Scientist: What surface does this minibinder cover on its target, replication factor A protein 3 from Pezizomycotina?

Colleague: It covers a largely nonpolar helical face, the loop leading into it and some neighbouring strands, with charged residues around the edge. Every structure and outcome here is a model's prediction, with no laboratory measurement behind it.

Scientist: The target sequence is MADQTPRINAPLLEQFTHQTVRILGKVTQLRGEQATIDASGNINLHLNRDSHLTLNNAVEVIGKVNQDLSVRVLSSTDFGSNIDFTAADAVVDVTHRYKEIFYGED

The starting binder is MSLLDEIEEELKEADSVPKEFLDAIEKIKKEGSSEKIRREIRKDLSKGKNAIYIDFLEDIIDWLKKR

The predicted pose of the binder on its target:
């Protein structure tokens, strides 16, 4: 099976504890090695030294979900401030409804 | 109805799916998988409001290529 990183948002966090996930969100708080993103709810991030987040920008985070539902960031991709999130939740839902396409499951 | 038609219908049930995003899905439906379509989607979306959806669209293209 290919190494597929599930796309999730805040409502799905507790279903993916201890797993590496992909989250698209808007940076709402940035302080030191911690940040908060909004992905249909607030998600607390523990950043690493290579994480370069910008307040109010869209970001995609790949990270591990902790038991307390914070996410330890492994990598991030900055998409800037002019991003339309209106389809973001539907995309998440579609990937989990059609796992054969996105995750190679039946 | 194909799986891609089903996906498009589910996305349209969201409140306000961007036209550029839906147009990209229609292009994939009509033209299938190719490097040309992959480049067009990257070009169409990379500097706009919908850049975050490029990887999702490419996953669909990759799946069609494997079929």

What happens with the binder mutations E6→A, G48→R and N50→D?

Colleague: That variant comes out far behind the start in the prediction. E6 hydrogen-bonds to target Y98, which an alanine side chain cannot do, while G48 and N50 only graze the target loop at N82 to D84. The variant has no reliable placement, so no single mutation can be blamed.

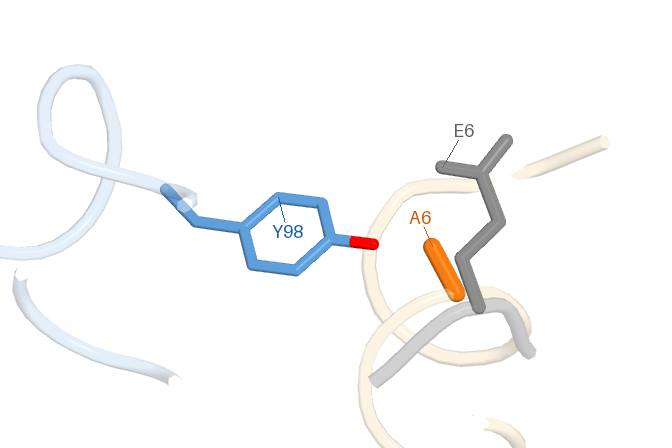
E6→A near target Y98, with the variant laid onto the earlier pose, the old side chain gray, the new one orange and target residues blue. Throughout, dashed lines are the polar contacts of just the one model drawn; a bond that most other predictions lack is treated as absent in the text.

Scientist: And S16→N, in a binder loop?

Colleague: It comes out ahead and becomes the best design so far. The backbone of S16 hydrogen-bonds to target T86, whereas asparagine only brushes that residue, and binder Y53 stops resting against target A88. These contacts do not explain the gain.

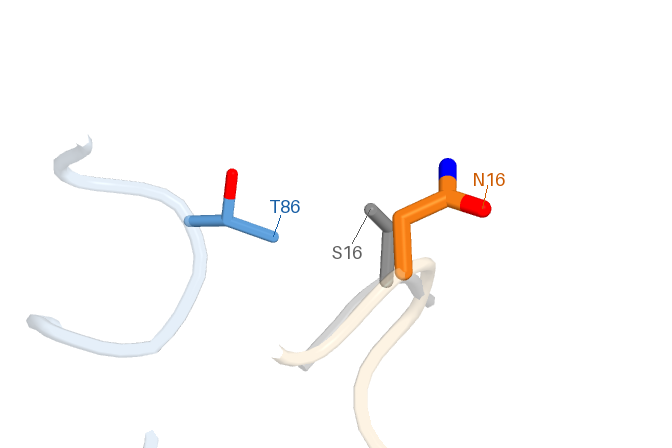
S16→N beside target T86.

Scientist: What does A51→K add to that, in binder helix 4?

Colleague: The prediction is about level, so A51 stays. Alanine touches target F79. The longer lysine keeps that contact, hydrogen-bonds to the F79 backbone and reaches target I83, with no clear benefit.

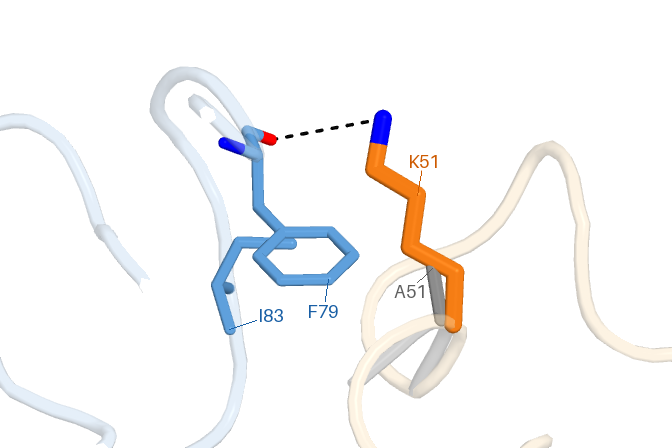
A51→K with target F79 and I83.

Scientist: How about P18→N, K49→F and F56→Y?

Colleague: Together they fall far behind the best design so far. Binder P18 skims the target near T86, K49 makes a backbone hydrogen bond with target D84, and F56 lies against target V91, V94, T95 and F102. A hydroxyl may be unwelcome in that mostly nonpolar patch, but with the variant's position uncertain, that is conjecture.

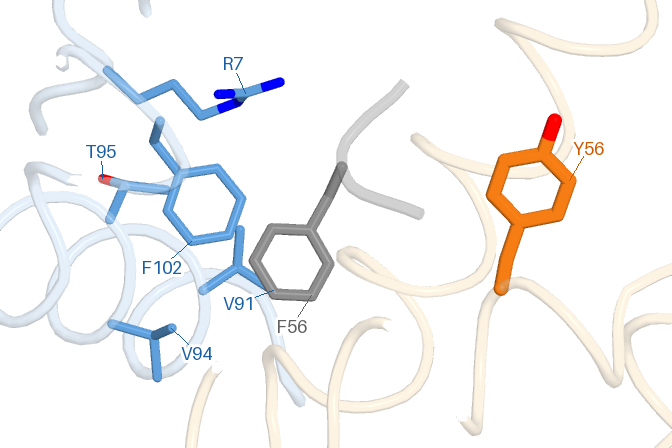
F56→Y, laid onto the earlier pose, with target R7, V91, V94, T95 and F102.

Scientist: What comes of N16→V, I52→Y and I60→M?

Colleague: This variant trails by a wide margin, and the model cannot place it with confidence. Binder N16 hardly meets the target, I60 touches target F102, and I52 nestles among target L24, F79, I83 and F85. Tyrosine might crowd that hydrophobic cluster, though it is not tried alone.

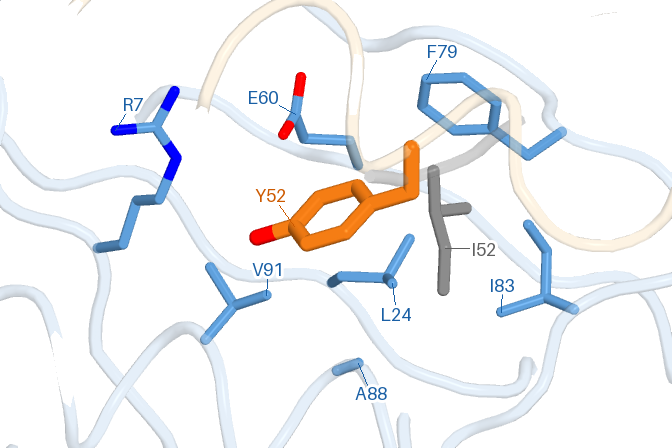
I52→Y among target L24, F79, I83 and neighbouring residues.

Scientist: Suppose the binder takes L3→P, Y53→T and F56→M?

Colleague: It lands far behind, without a dependable pose. L3 covers target Y98 and I101, and Y53 hydrogen-bonds to the target backbone at D84, A87 and A88. Threonine is probably too short to do the same, methionine lacks the broad ring of F56, and proline may disturb helix 1.

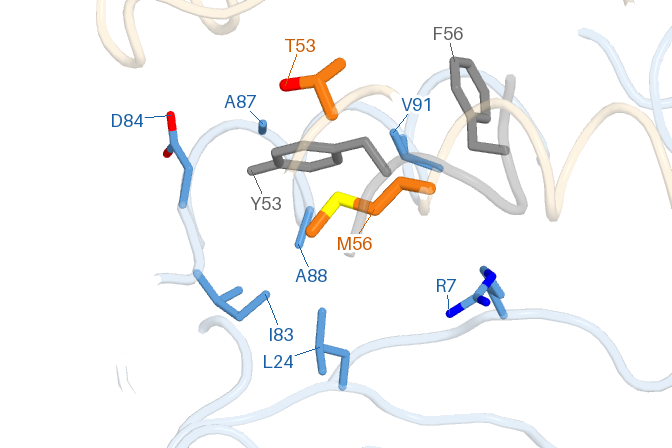
F56→M and Y53→T near target D84, A87, A88 and V91.

Scientist: What about E10→D, K49→P and D59→E?

Colleague: The prediction puts this variant ahead, and all three mutations carry forward. In helix 1, D10 keeps the salt bridge to target R97 and trades contact with target V94 for a hydrogen bond to target Y98, while binder E6 loses its own bond to that tyrosine. Binder E13 now pairs with R97 too, and binder L11 gains target V91.

In the binder loop, P49 retains the backbone bond to target D84 and adds contact with target I83. In helix 4, the longer E59 bridges to target R22 as well as R7. Better charge pairing may help, but the credit belongs to the set.

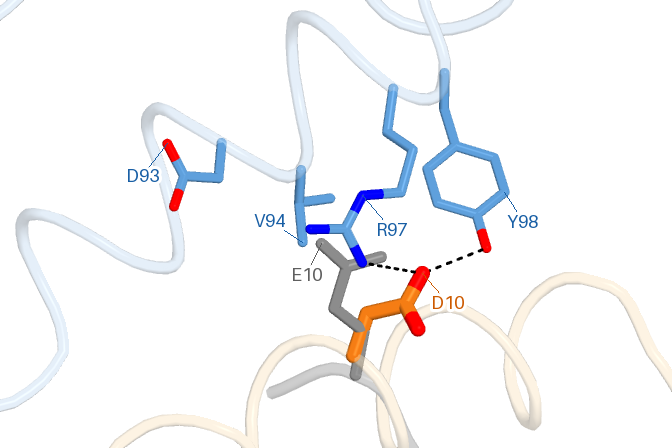
E10→D with target D93, V94, R97 and Y98.

Scientist: From there, how do P18→R, P49→K and D55→E fare?

Colleague: They come out far behind, with no trustworthy placement. Binder P18 now rests on target T86, P49 lies along the target loop, and D55 is close to the like charge of target E60. Replacing the prolines could loosen the binder's loops, and glutamate leaves that repulsion unrelieved.

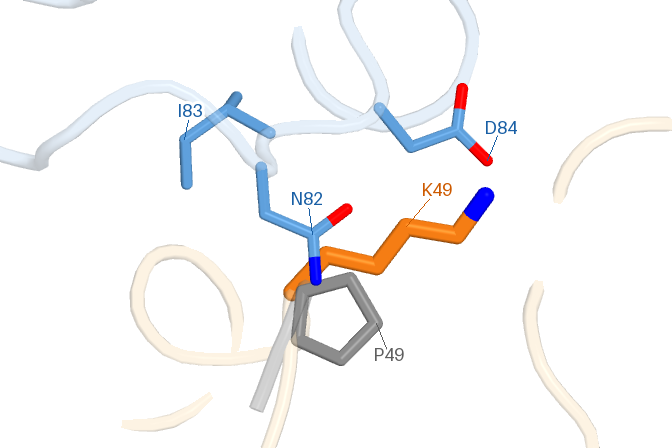
P49→K beside target N82, I83 and D84.

Scientist: And L3→I, E6→V and A51→P?

Colleague: The variant drops a long way behind, and its pose is unresolved. Binder L3 meets target Y98 and I101, E6 now just grazes Y98, and A51 touches target F79. Proline could unsettle helix 4, although the other mutations may contribute.

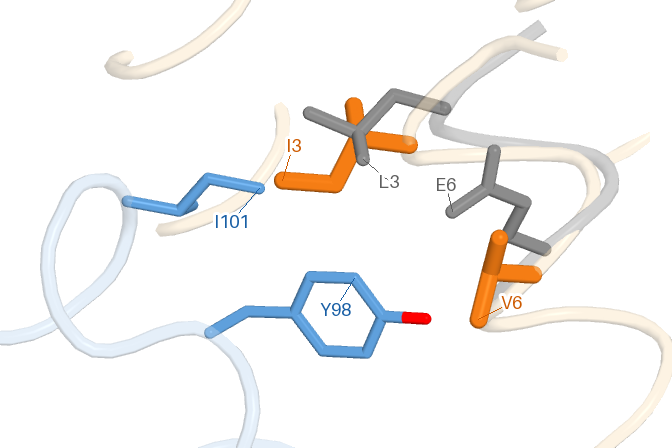
L3→I and E6→V, laid onto the earlier pose, with target Y98 and I101.

Scientist: What does Y53→F do alone?

Colleague: It puts the binder far behind in the prediction. The ring still contacts target A87 and V91 and gains target L24 and A88, but the hydrogen bonds to the target backbone vanish with the hydroxyl. Binder L11, E13 and P49 also lose contacts. I infer that the hydroxyl anchors the binder at the start of the target helix, and extra nonpolar contact cannot replace it.

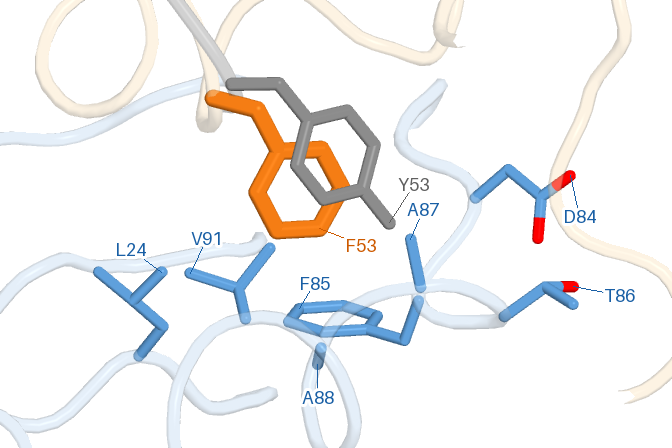
Y53→F with target L24, D84 to A88, and V91.

Scientist: What about D10→P?

Colleague: That comes out well behind the best design so far. Aspartate pairs with target R97 and hydrogen-bonds to target Y98, whereas proline only touches target V94. Binder E13 also loses R97, and binder P18 loses target T86. Both the missing charge and proline's strain on helix 1 are plausible causes.

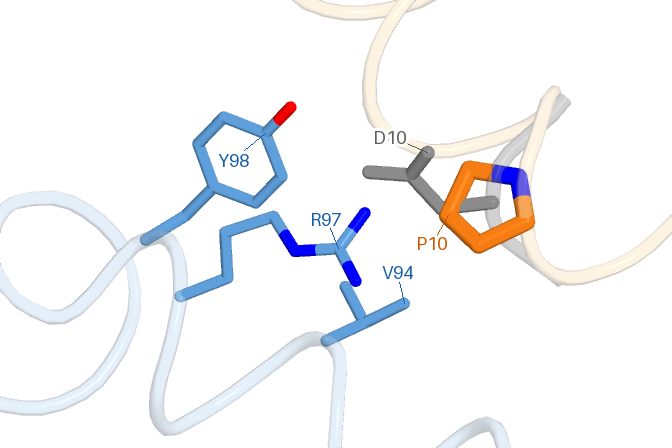
D10→P with target V94, R97 and Y98.

Scientist: How does the binder do with I7→F, P18→G and E59→F?

Colleague: It finishes far behind, and the model settles on no convincing pose. I7 fits against target V94 and Y98, where a ring may be too bulky. Glycine strips away the side chain that meets target T86, and phenylalanine cannot make the salt bridges of E59 with target R7 and R22. Their separate effects are unknown.

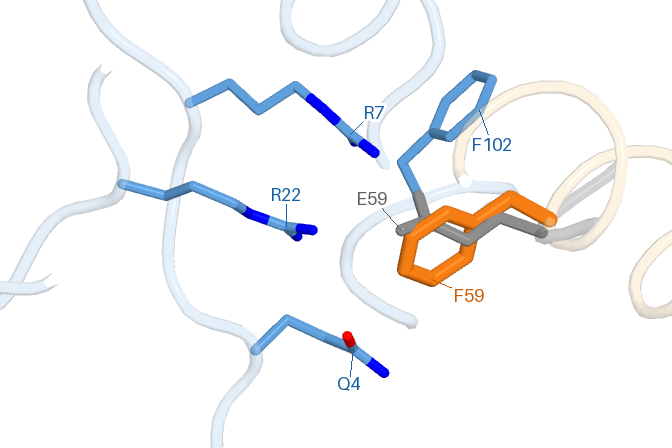
E59→F, laid onto the earlier pose, with target Q4, R7, R22 and F102.

Scientist: And with F21→V, I52→L and Y53→E?

Colleague: The prediction leaves that variant far behind and its placement in doubt. Binder F21, in helix 2, covers target A87 and V91, which valine may not reach. Leucine reshapes the side chain beside target L24 and I83, and glutamate puts a charge where the tyrosine ring lay. Losing Y53 could be enough, judging by Y53→F.

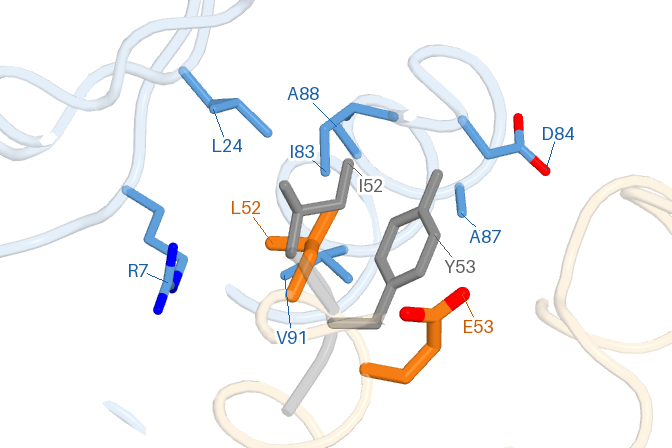
I52→L and Y53→E near target L24, I83, D84, A87 and V91.

Scientist: What happens with D10→A, F56→Q and W63→I?

Colleague: They are behind by a large margin, with no credible pose. Alanine removes an acidic partner of target R97, glutamine brings a polar group to the patch around target V91 and F102, and isoleucine shrinks the side chain that meets target I101. Any of these could matter.

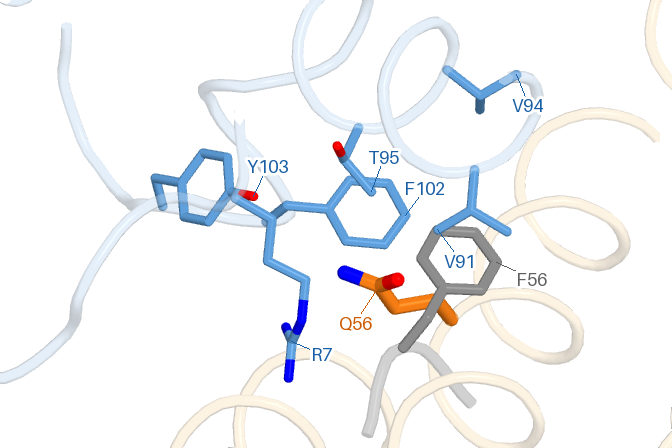
F56→Q with target R7, V91, V94, T95, F102 and Y103.

Scientist: What do L3→I, E6→S and R67→Q give?

Colleague: This variant comes out ahead and is now the best design so far. Binder I3 keeps leucine's contacts with target Y98 and I101. Where E6 only grazed Y98, S6 sits against it and hydrogen-bonds to it through its own backbone. Binder position 67 makes no lasting target contact either way. The small serine may let the tyrosine approach more closely, though its effect is not isolated.

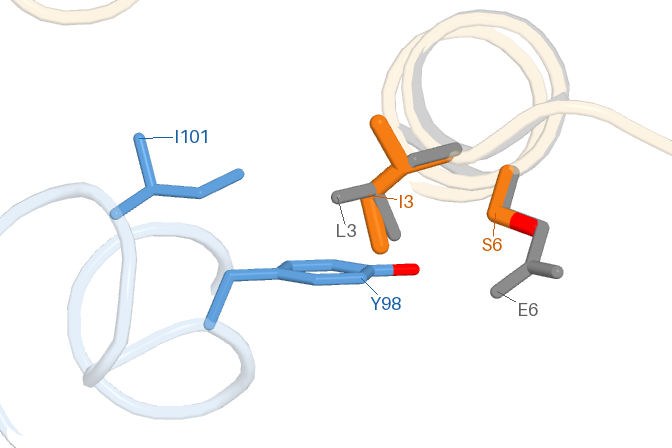
L3→I and E6→S with target Y98 and I101.

Scientist: Then what about S6→E, F21→L and P49→K?

Colleague: That combination falls far behind. Binder E6 touches target Y98 without the hydrogen bond. L21 loses target A87 and scarcely reaches target V91, while K49 keeps target N82 but loses I83 and the backbone bond to D84. Binder P18, A51 and I52 shed contacts too, suggesting a general loosening.

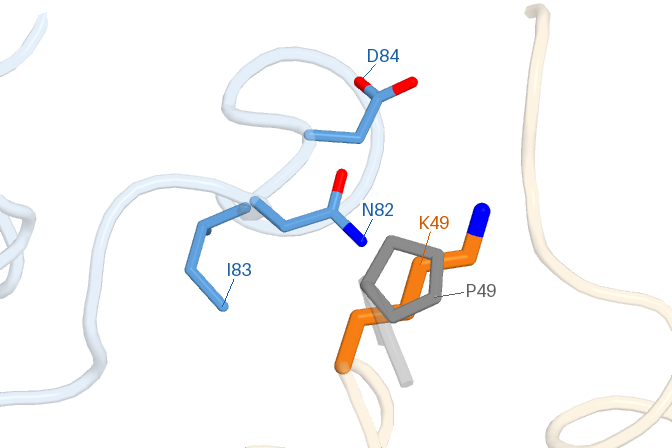
P49→K with target N82, I83 and D84.

Scientist: So which design is best overall?

Colleague: It is the one carrying L3→I, E6→S, E10→D, S16→N, K49→P, D59→E and R67→Q. It comes out far ahead of the start, with a confidently predicted interface.

Its sequence is MSILDSIEEDLKEADNVPKEFLDAIEKIKKEGSSEKIRREIRKDLSKGPNAIYIDFLEEIIDWLKKQ

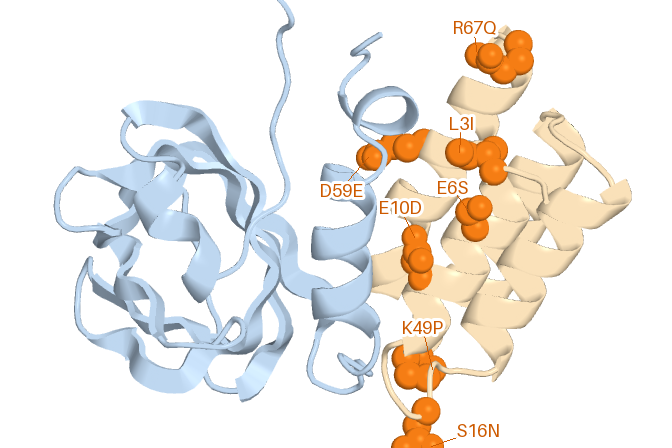
The final complex, with the target pale blue, the binder pale orange and side chains that differ from the start as orange spheres.

Scientist: What does this target want from a binder?

Colleague: The predictions favor a hydrophobic centre. Binder I52 fills the cluster around target L24 and F85, while I7, L11, F21 and F56 cover the target helix from A87 to T95, and I3, I60 and W63 meet target I101 or F102. The clearest preference is for tyrosine at binder position 53, with its hydroxyl bonded to the target backbone.

Around the edge, they favor acids at binder positions 10 and 13 facing target R97, and at 59 facing target R7 and R22. Small S6 beside target Y98 and P49 along the target loop appear to suit, though each arrives with other mutations.

They argue against removing the Y53 hydroxyl or putting proline at binder position 10. More tentatively, because the evidence comes from combined mutations, they discourage other helical prolines and polar or resized side chains in the hydrophobic centre.